# Mutations at the interface of a nanobody and an integrase

The target was an integrase from *Bradyrhizobium*.

Target sequence: MNPKSKLYQPDHWRSRAEATRKKAEGLAYGKPRDRLLNVAIEYDKLARRAQEWQTRRSEDETWSEREL

Starting nanobody, numbered sequentially: EVQLVESGGGLVQPGGSLRLSCAASGRTFDIDAMAWFRQAPGQEREFVAGIILLTGSTLYADSVRGRFTNSRDNSKNTLYLQMNSLRAEDTAVYYCAAGELDFDDDGELELDKAYWGQGTLVTVSS

Computed backbone of the complex, before any changes:
């Protein structure tokens, strides 16, 4: 597993969501702004799934390390 | 190290349907999304439809929303594009791509470090 994989790092996706919302806040109300807000929602979903993945992996590693 | 092979293109009448397939092989490290792009002669390549792999979210260009459906068969590592209600404007070479998820300033999906298939021609004759 590549330990630098950003796919499984919730804070990577949270940072992108925040930056995207900031960009949208600089736009006039309208379709372009709404598209960026929808992108931020997709980043939030990714952060949530990445967190769930990390939690499951951490539990597996703990279970695996108790082989006595 | 990902290889992508498209199939399913062909000649179809307006209003008809086609189903494109993209078989993926190799290691998918750091692959966040898979997508279909298309390019007509004299035009820039444009996003058509995509799937974010971790979430299963499907995304569509406005020009195809409601007519095209993107889906994935996890057991076969294959991406599908069901194209219904085809129009002359849909004539293009369709490319499958896989890569790292990004979005441009207009909120359209991009793929960084993308792997690309060879393309499959779809012709909608009026």
């Amino acid at each position: 597993m590549n330990p630098k994989s950003k796919l499984y790092q919730p804070d990577h996706w949270r940072s992108r969501a925040e930056a995207t919302r900031k960009k949208a806040e600089g736009l006039a109300y309208g379709k372009p702004r709404d598209r960026l807000l929808n992108v931020a929602i997709e980043y939030d979903k990714l952060a949530r799934r990445a967190q769930e993945w990390q939690t499951r992996r951490s539990e597996d590693e703990t279970w695996s390390e108790r082989e006595l | 190290e990902v290889q992508l092979v498209e199939s399913g293109g062909g000649l179809v009448q307006p209003g008809g349907s086609l189903r494109l397939s993209c078989a993926a092989s190799g290691r998918t490290f750091d692959i966040d999304a898979m997508a279909w792009f298309r390019q007509a002669p004299g035009q820039e390549r444009e996003f058509v439809a995509g799937i974010i792999l971790l979430t299963g979210s499907t995304l569509y260009a406005d020009s195809v929303r409601g007519r095209f459906t993107n889906s994935r068969d996890n057991s076969k590592n294959t991406l599908y594009l069901q194209m219904n209600s085809l129009r002359a404007e849909d004539t293009a070479v369709y490319y499958c791509a896989a890569g790292e998820l990004d979005f441009d300033d207009d909120g359209e999906l991009e793929l960084d470090k993308a792997y690309w298939g060879q393309g499959t021609l779809v012709t909608v004759s009026s």

Every structure and effect on binding described here was predicted by computation, not measured.

## Contacts around the target's Leu7 and Trp13

The first round mutated the binder's Asp32 to Phe and Asp106 to Ser. Asp32, in CDR1, had rested against the target's Leu7 and Trp13, while Asp106, in CDR3, had made a backbone hydrogen bond with Arg35. The pair was predicted to weaken binding, so the starting design remained the incumbent. Phe32 kept the same partners, and Ser106 only grazed Arg35. The binder shifted, gaining a salt bridge from Glu108 to Arg35 but losing CDR2 packing against the target's Leu46 and Arg49, which may have been the greater cost.

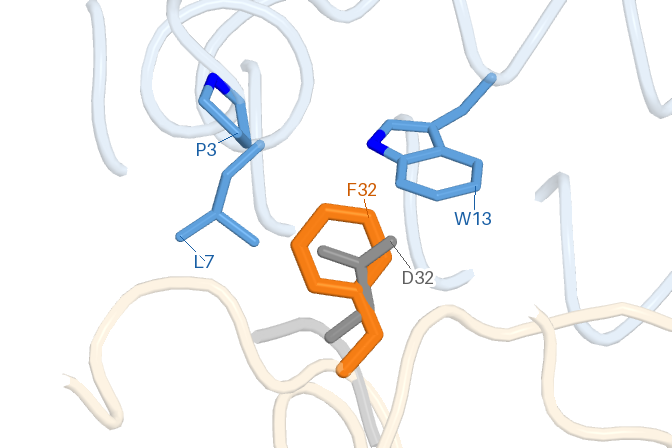
Asp32 to Phe beside Pro3, Leu7 and Trp13, with the old side chain gray, the new one orange and target residues blue. Only one of the repeated predictions is pictured each time, with dashes for its possible hydrogen bonds; the text counts only contacts that most of the models share.

Round two combined Ile31 to Asn, Leu101 to Val, Asp102 to Asn and Asp106 to Arg. Ile31 had brushed the target's Leu7, and Asp102 its Arg16 and Tyr43; Leu101 and Asp106 had backbone hydrogen bonds with Arg16 and Arg35, respectively. The variant came out ahead in the prediction, and all four mutations were carried forward. Val101 kept its bond and also packed against Trp13 and Leu46, while Asn102 hydrogen-bonded to Tyr43. Asn31 and Arg106 made little contact. Elsewhere, Ser57 gained a hydrogen bond to the target's Lys45, and Phe103 replaced Ile52 against Glu42. A better fit at 101 and 102 was a plausible cause, although neither mutation was isolated.

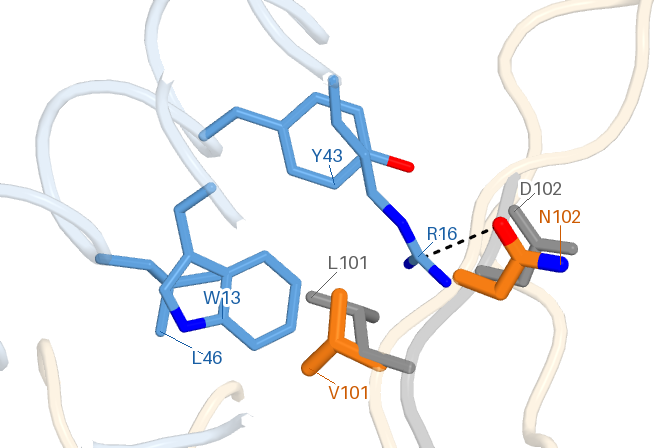
Leu101 to Val and Asp102 to Asn among the target's Trp13, Arg16, Tyr43 and Leu46.

In round three, Leu54 was changed to Phe and Arg106 to Gly. Leu54, in CDR2, had lain against the target's Leu7, Leu46 and Arg49, with a backbone hydrogen bond to the last; Arg106 had skimmed Arg35 and Leu36. These mutations were predicted to strengthen binding, and the variant became the incumbent. Phe54 preserved the leucine's contacts and reached Tyr8 and Ala50 too, whereas Gly106 hardly met Arg35. The larger aromatic ring probably filled this mostly nonpolar patch more completely, though removing an arginine near Arg35 may also have helped.

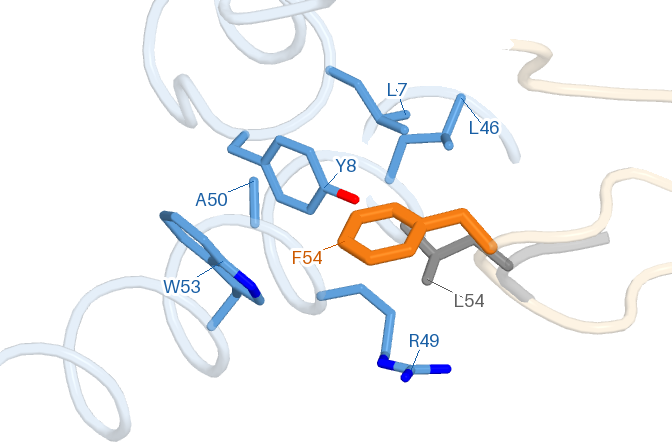
Leu54 to Phe among the target's Leu7, Tyr8, Leu46, Arg49, Ala50 and Trp53.

## The Glu42 to Leu46 helix face and the rim near Lys4

Round four introduced Asp30 to Gly, Thr55 to His, Leu59 to Phe and Gly99 to Phe. In the incumbent, Asp30 had a backbone hydrogen bond with the target's Lys4, Thr55 sat against Lys45 and Leu46, Leu59 met Glu42, and Gly99 had no stable partner. The variant fell far behind in the prediction. It could not be placed reliably on the target, so crowding by the larger side chains was only a conjecture.

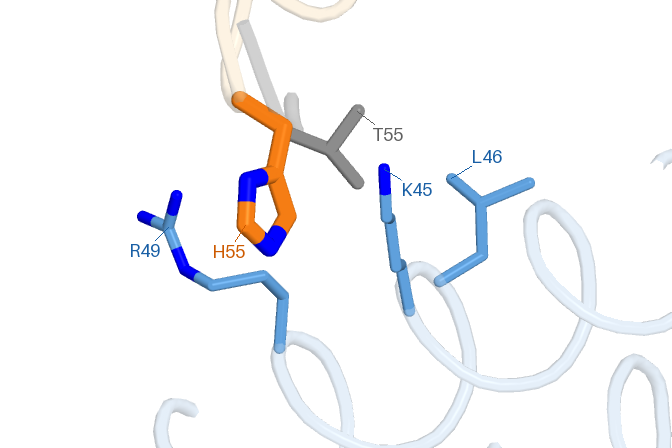
Thr55 to His, overlaid on the earlier pose, with the target's Lys45, Leu46 and Arg49.

The fifth round changed Asp30 to Glu and Gly106 to Glu, replacing the residue bonded to the target's Lys4 and the one grazing Arg35. Predicted binding was essentially unchanged, and the incumbent stayed. Glu30 had no lasting contact, while Glu106 gained a backbone hydrogen bond with Arg35. Either the effects cancelled or neither bond mattered much.

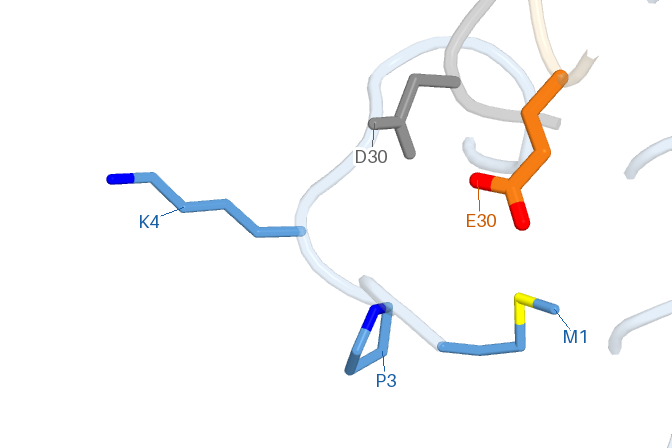
Asp30 to Glu near the target's Met1, Pro3 and Lys4.

Phe29 to Tyr and Glu100 to Tyr made up round six. Phe29 had not engaged the target steadily, but Glu100 had formed a salt bridge with its Lys4. Binding was predicted to weaken greatly. The binder shifted, with Tyr100 hydrogen-bonded to Lys6 and Tyr29 still unengaged. Loss of the charge pair may have contributed, as may an effect of Tyr29 on the shape of CDR1.

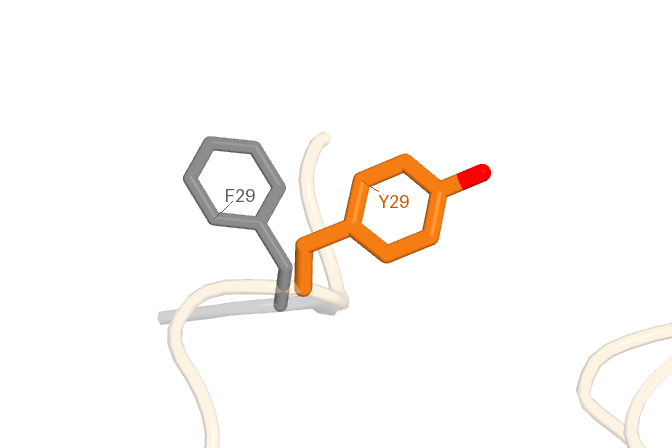
Phe29 to Tyr, with the old binder overlaid on the new pose and no target residue close enough to draw.

Round seven paired Asn31 to Tyr with Thr55 to Val. Asn31 had lightly touched the target's Lys4, and Thr55 had packed against Lys45 and Leu46. The prediction put this variant far behind. The binder adopted a different pose, with Val55 against Glu42 and Tyr43 and Tyr31 just reaching Lys6. Valine resembles threonine in shape but lacks its hydroxyl, so polarity at 55 may have mattered, although the bulky Tyr31 could equally have been responsible.

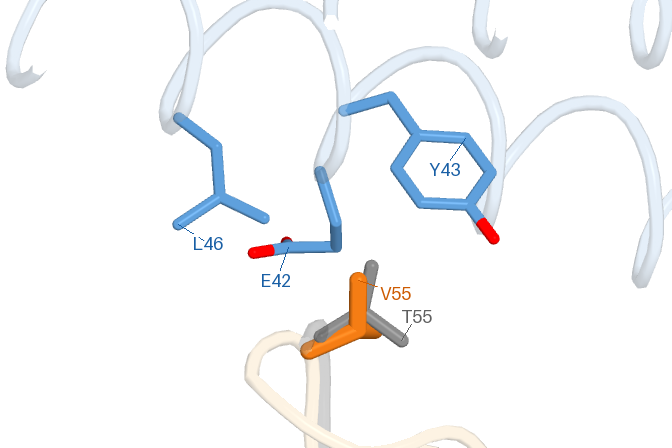
Thr55 to Val beside the target's Glu42, Tyr43 and Leu46, with the old binder overlaid on the new pose.

The eighth round mutated Ile52 to Tyr and Ser57 to Asn. Ile52 had leaned on the target's Leu46, and Ser57 had hydrogen-bonded to Glu42 and Lys45. A large weakening was predicted, and no dependable pose emerged. Both replacements were larger, suggesting that this part of CDR2 had little room against the helix.

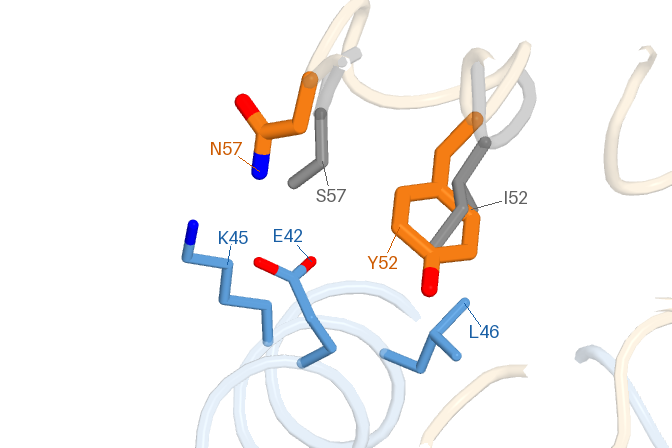
Ser57 to Asn and Ile52 to Tyr, overlaid on the earlier pose, with the target's Glu42, Lys45 and Leu46.

Round nine tested Asp30 to Asn, Leu59 to Glu, Val101 to Gln and Asn102 to Arg. On the target, Asp30 had contacted Lys4, Leu59 Glu42, and Asn102 Tyr43, while Val101 had engaged Trp13, Arg16 and Leu46. The variant came out far behind in the prediction, with its placement uncertain. Glu59 might have repelled Glu42, Gln101 brought polarity to a nonpolar contact, and Arg102 may have been too long for its site.

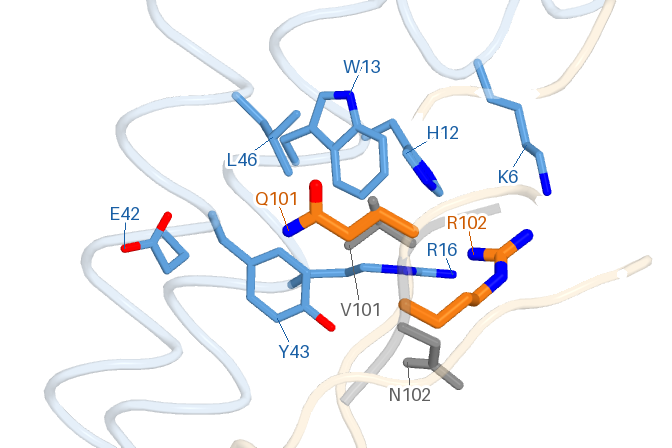
Val101 to Gln and Asn102 to Arg, overlaid on the earlier pose, with target residues including Trp13, Arg16, Tyr43 and Leu46.

In round ten, Asp30 to Trp and Gly106 to Tyr revisited the bond with the target's Lys4 and the faint contact with Arg35. The variant drew roughly level in the prediction and was not adopted. Trp30 found no stable partner, and Tyr106 only brushed Arg35. Together with round five, this suggested that both positions lay on a tolerant rim.

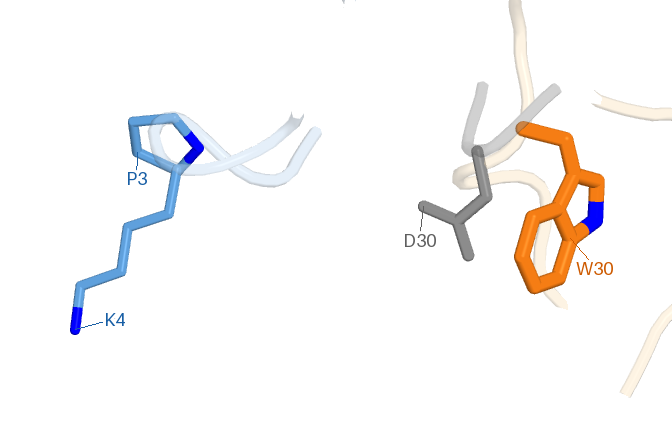
Asp30 to Trp near the target's Pro3 and Lys4.

## CDR3 and its neighboring loops

Round eleven brought Phe29 to Asp, Asp32 to Tyr, Glu100 to Asp and Phe103 to Tyr. Phe29 had lacked a steady contact, Asp32 had met the target's Leu7, Glu100 had paired with Lys4, and Phe103 had covered Val39, Glu42 and Tyr43. The set was predicted to weaken binding. Tyr103 retained those partners and Asp29 reached Met1, but Tyr32 scarcely touched Leu7, Asp100 lost the salt bridge, and the binder's Ile52 left Leu46. Aspartate may have been too short to reach Lys4, despite conserving the charge.

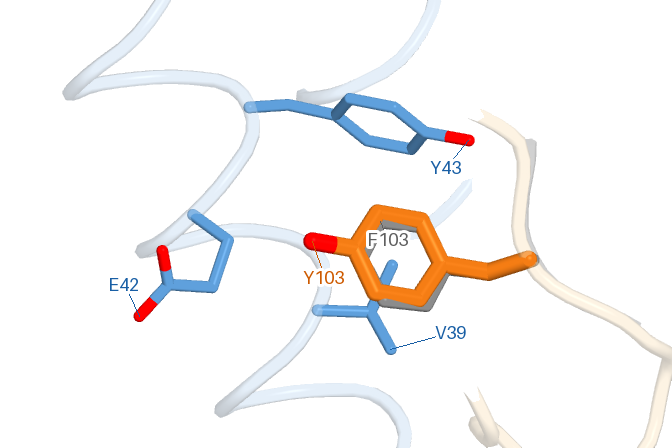
Phe103 to Tyr with the target's Val39, Glu42 and Tyr43.

The twelfth round changed Arg27 to Leu, Asn31 to Tyr, Asp32 to Tyr and Glu100 to Tyr. Arg27 had no regular partner, Asn31 had grazed the target's Lys4, Asp32 had lain against Leu7, and Glu100 had bridged to Lys4. This variant came out behind in the prediction. Tyr31 took over Leu7 and Tyr100 met Pro3, while Leu27 and Tyr32 were unengaged. The new packing apparently did not repay the loss of the salt bridge and of Ile52's contact with the target's Leu46.

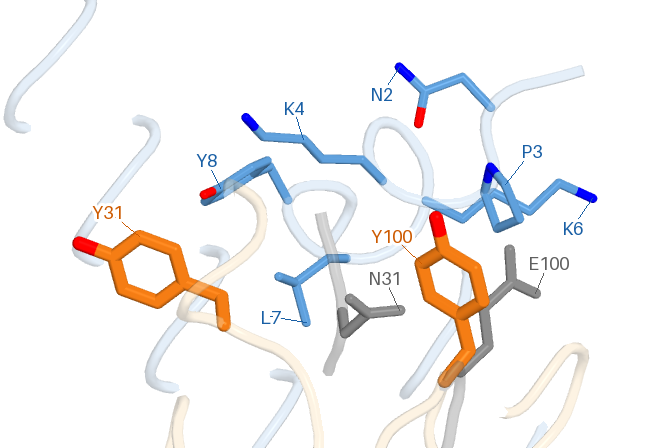
Glu100 to Tyr and Asn31 to Tyr near target residues including Pro3, Lys4 and Leu7.

Round thirteen comprised Thr55 to Val, Leu59 to Phe, Glu100 to Ile and Asp105 to Ser. Thr55 had touched the target's Lys45 and Leu46, and Leu59 its Glu42; Glu100 and Asp105 had salt bridges with Lys4 and Lys23, respectively. Predicted binding weakened sharply, without a trustworthy pose. Neither Ile100 nor Ser105 could form a salt bridge, but Val55 and Phe59 had each appeared in an earlier large setback, leaving the cause unresolved.

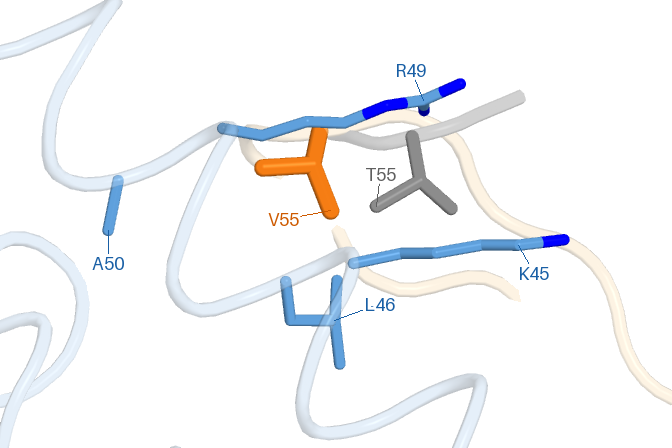
Thr55 to Val with the target's Lys45, Leu46, Arg49 and Ala50.

Round fourteen mutated Thr55 to Ala and Val101 to Phe. Both had packed against the target's Leu46, with Thr55 also meeting Lys45, and Val101 also Trp13 and Arg16. The prediction placed the variant behind the incumbent. Ala55 kept Leu46 and gained a backbone hydrogen bond with Arg49, but lost Lys45. Phe101 kept its packing but lost the bond to Arg16. Although the binder's Glu108 reached Arg35, its Asp32 and Ile52 lost their packing, perhaps because the larger ring held neighboring loops away.

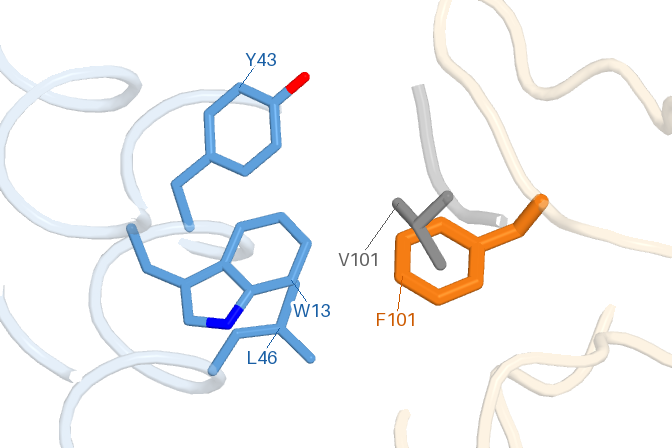
Val101 to Phe among the target's Trp13, Tyr43 and Leu46.

In round fifteen, the mutations were Phe54 to Val, Leu59 to His, Asn102 to Tyr and Phe103 to Ile. Phe54 had filled the patch around the target's Leu7 and Leu46, while the other three had together engaged Val39, Glu42 and Tyr43. The variant trailed far behind in the prediction and had no reliable placement. Removing two well-packed rings was a likely cost, though inseparable from the other changes.

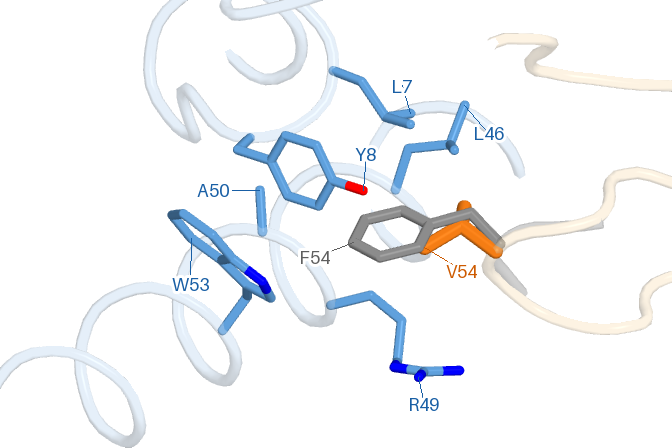
Phe54 to Val, overlaid on the earlier pose, with the target's Leu7, Tyr8, Leu46, Arg49, Ala50 and Trp53.

Round sixteen joined Gly99 to Ser with Phe103 to Tyr. Gly99 had made no consistent contact, whereas Phe103 had lain across the target's Val39, Glu42 and Tyr43. The pair was predicted to weaken binding severely. Tyr103 kept its partners and added a backbone hydrogen bond with Tyr43, but the binder shifted: its Asn31 gained Leu7, while Asp32, Ile52 and Leu59 lost their packing. Glycine may have permitted a loop shape that serine disfavored, or the added hydroxyl at 103 may have displaced the binder.

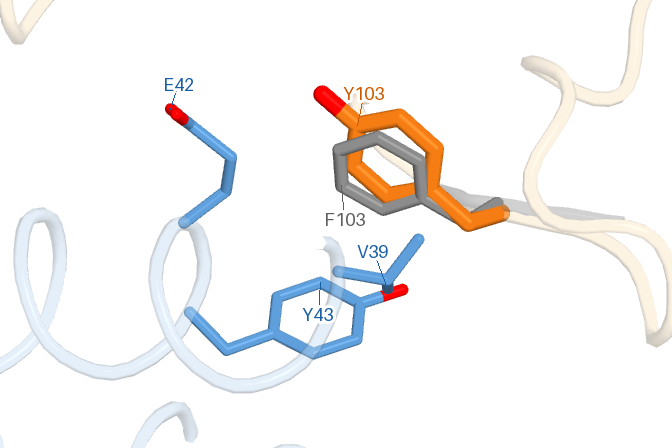
Phe103 to Tyr beside the target's Val39, Glu42 and Tyr43.

## The interface as a whole

The best design was that of round three, carrying Ile31 to Asn, Leu54 to Phe, Leu101 to Val, Asp102 to Asn and Asp106 to Gly. It came out ahead of the start in the prediction, with an interface modelled at moderate confidence.

Final nanobody: EVQLVESGGGLVQPGGSLRLSCAASGRTFDNDAMAWFRQAPGQEREFVAGIILFTGSTLYADSVRGRFTNSRDNSKNTLYLQMNSLRAEDTAVYYCAAGEVNFDDGGELELDKAYWGQGTLVTVSS

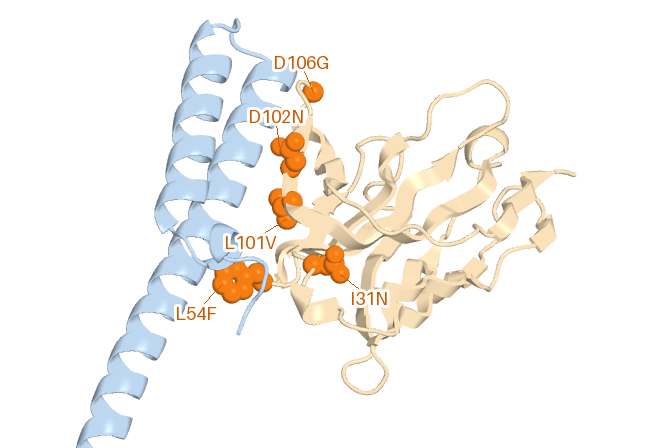
The final complex, with the target pale blue, the binder pale orange and side chains that differ from the start as orange spheres.

The predictions favored a binder that covered the nonpolar surface around the target's Leu46, using an aromatic Phe54 and compact aliphatic residues at 52 and 101, with Phe103 lying over Val39 and Tyr43. Along the same helix, they favored modest polar side chains, with Thr55 against Lys45, Ser57 bonded to Glu42 and Lys45, and Asn102 bonded to Tyr43, alongside Leu59 packed against Glu42. The binder's acidic Glu100, Asp105 and framework Asp62 paired with the target's Lys4, Lys23 and Arg35, respectively, although Asp62 was never varied.

Binder positions 30 and 106 tolerated both acidic and aromatic residues. The predictions disfavored variants that enlarged residues 52, 57 or 99, replaced Asp32, Thr55, Leu59 or Phe103, put a bulky or polar residue at 101, or shortened or neutralized Glu100. Because every round combined mutations, these preferences remained inferences, but new peripheral contacts generally did not compensate for disturbed packing around the target's Leu46.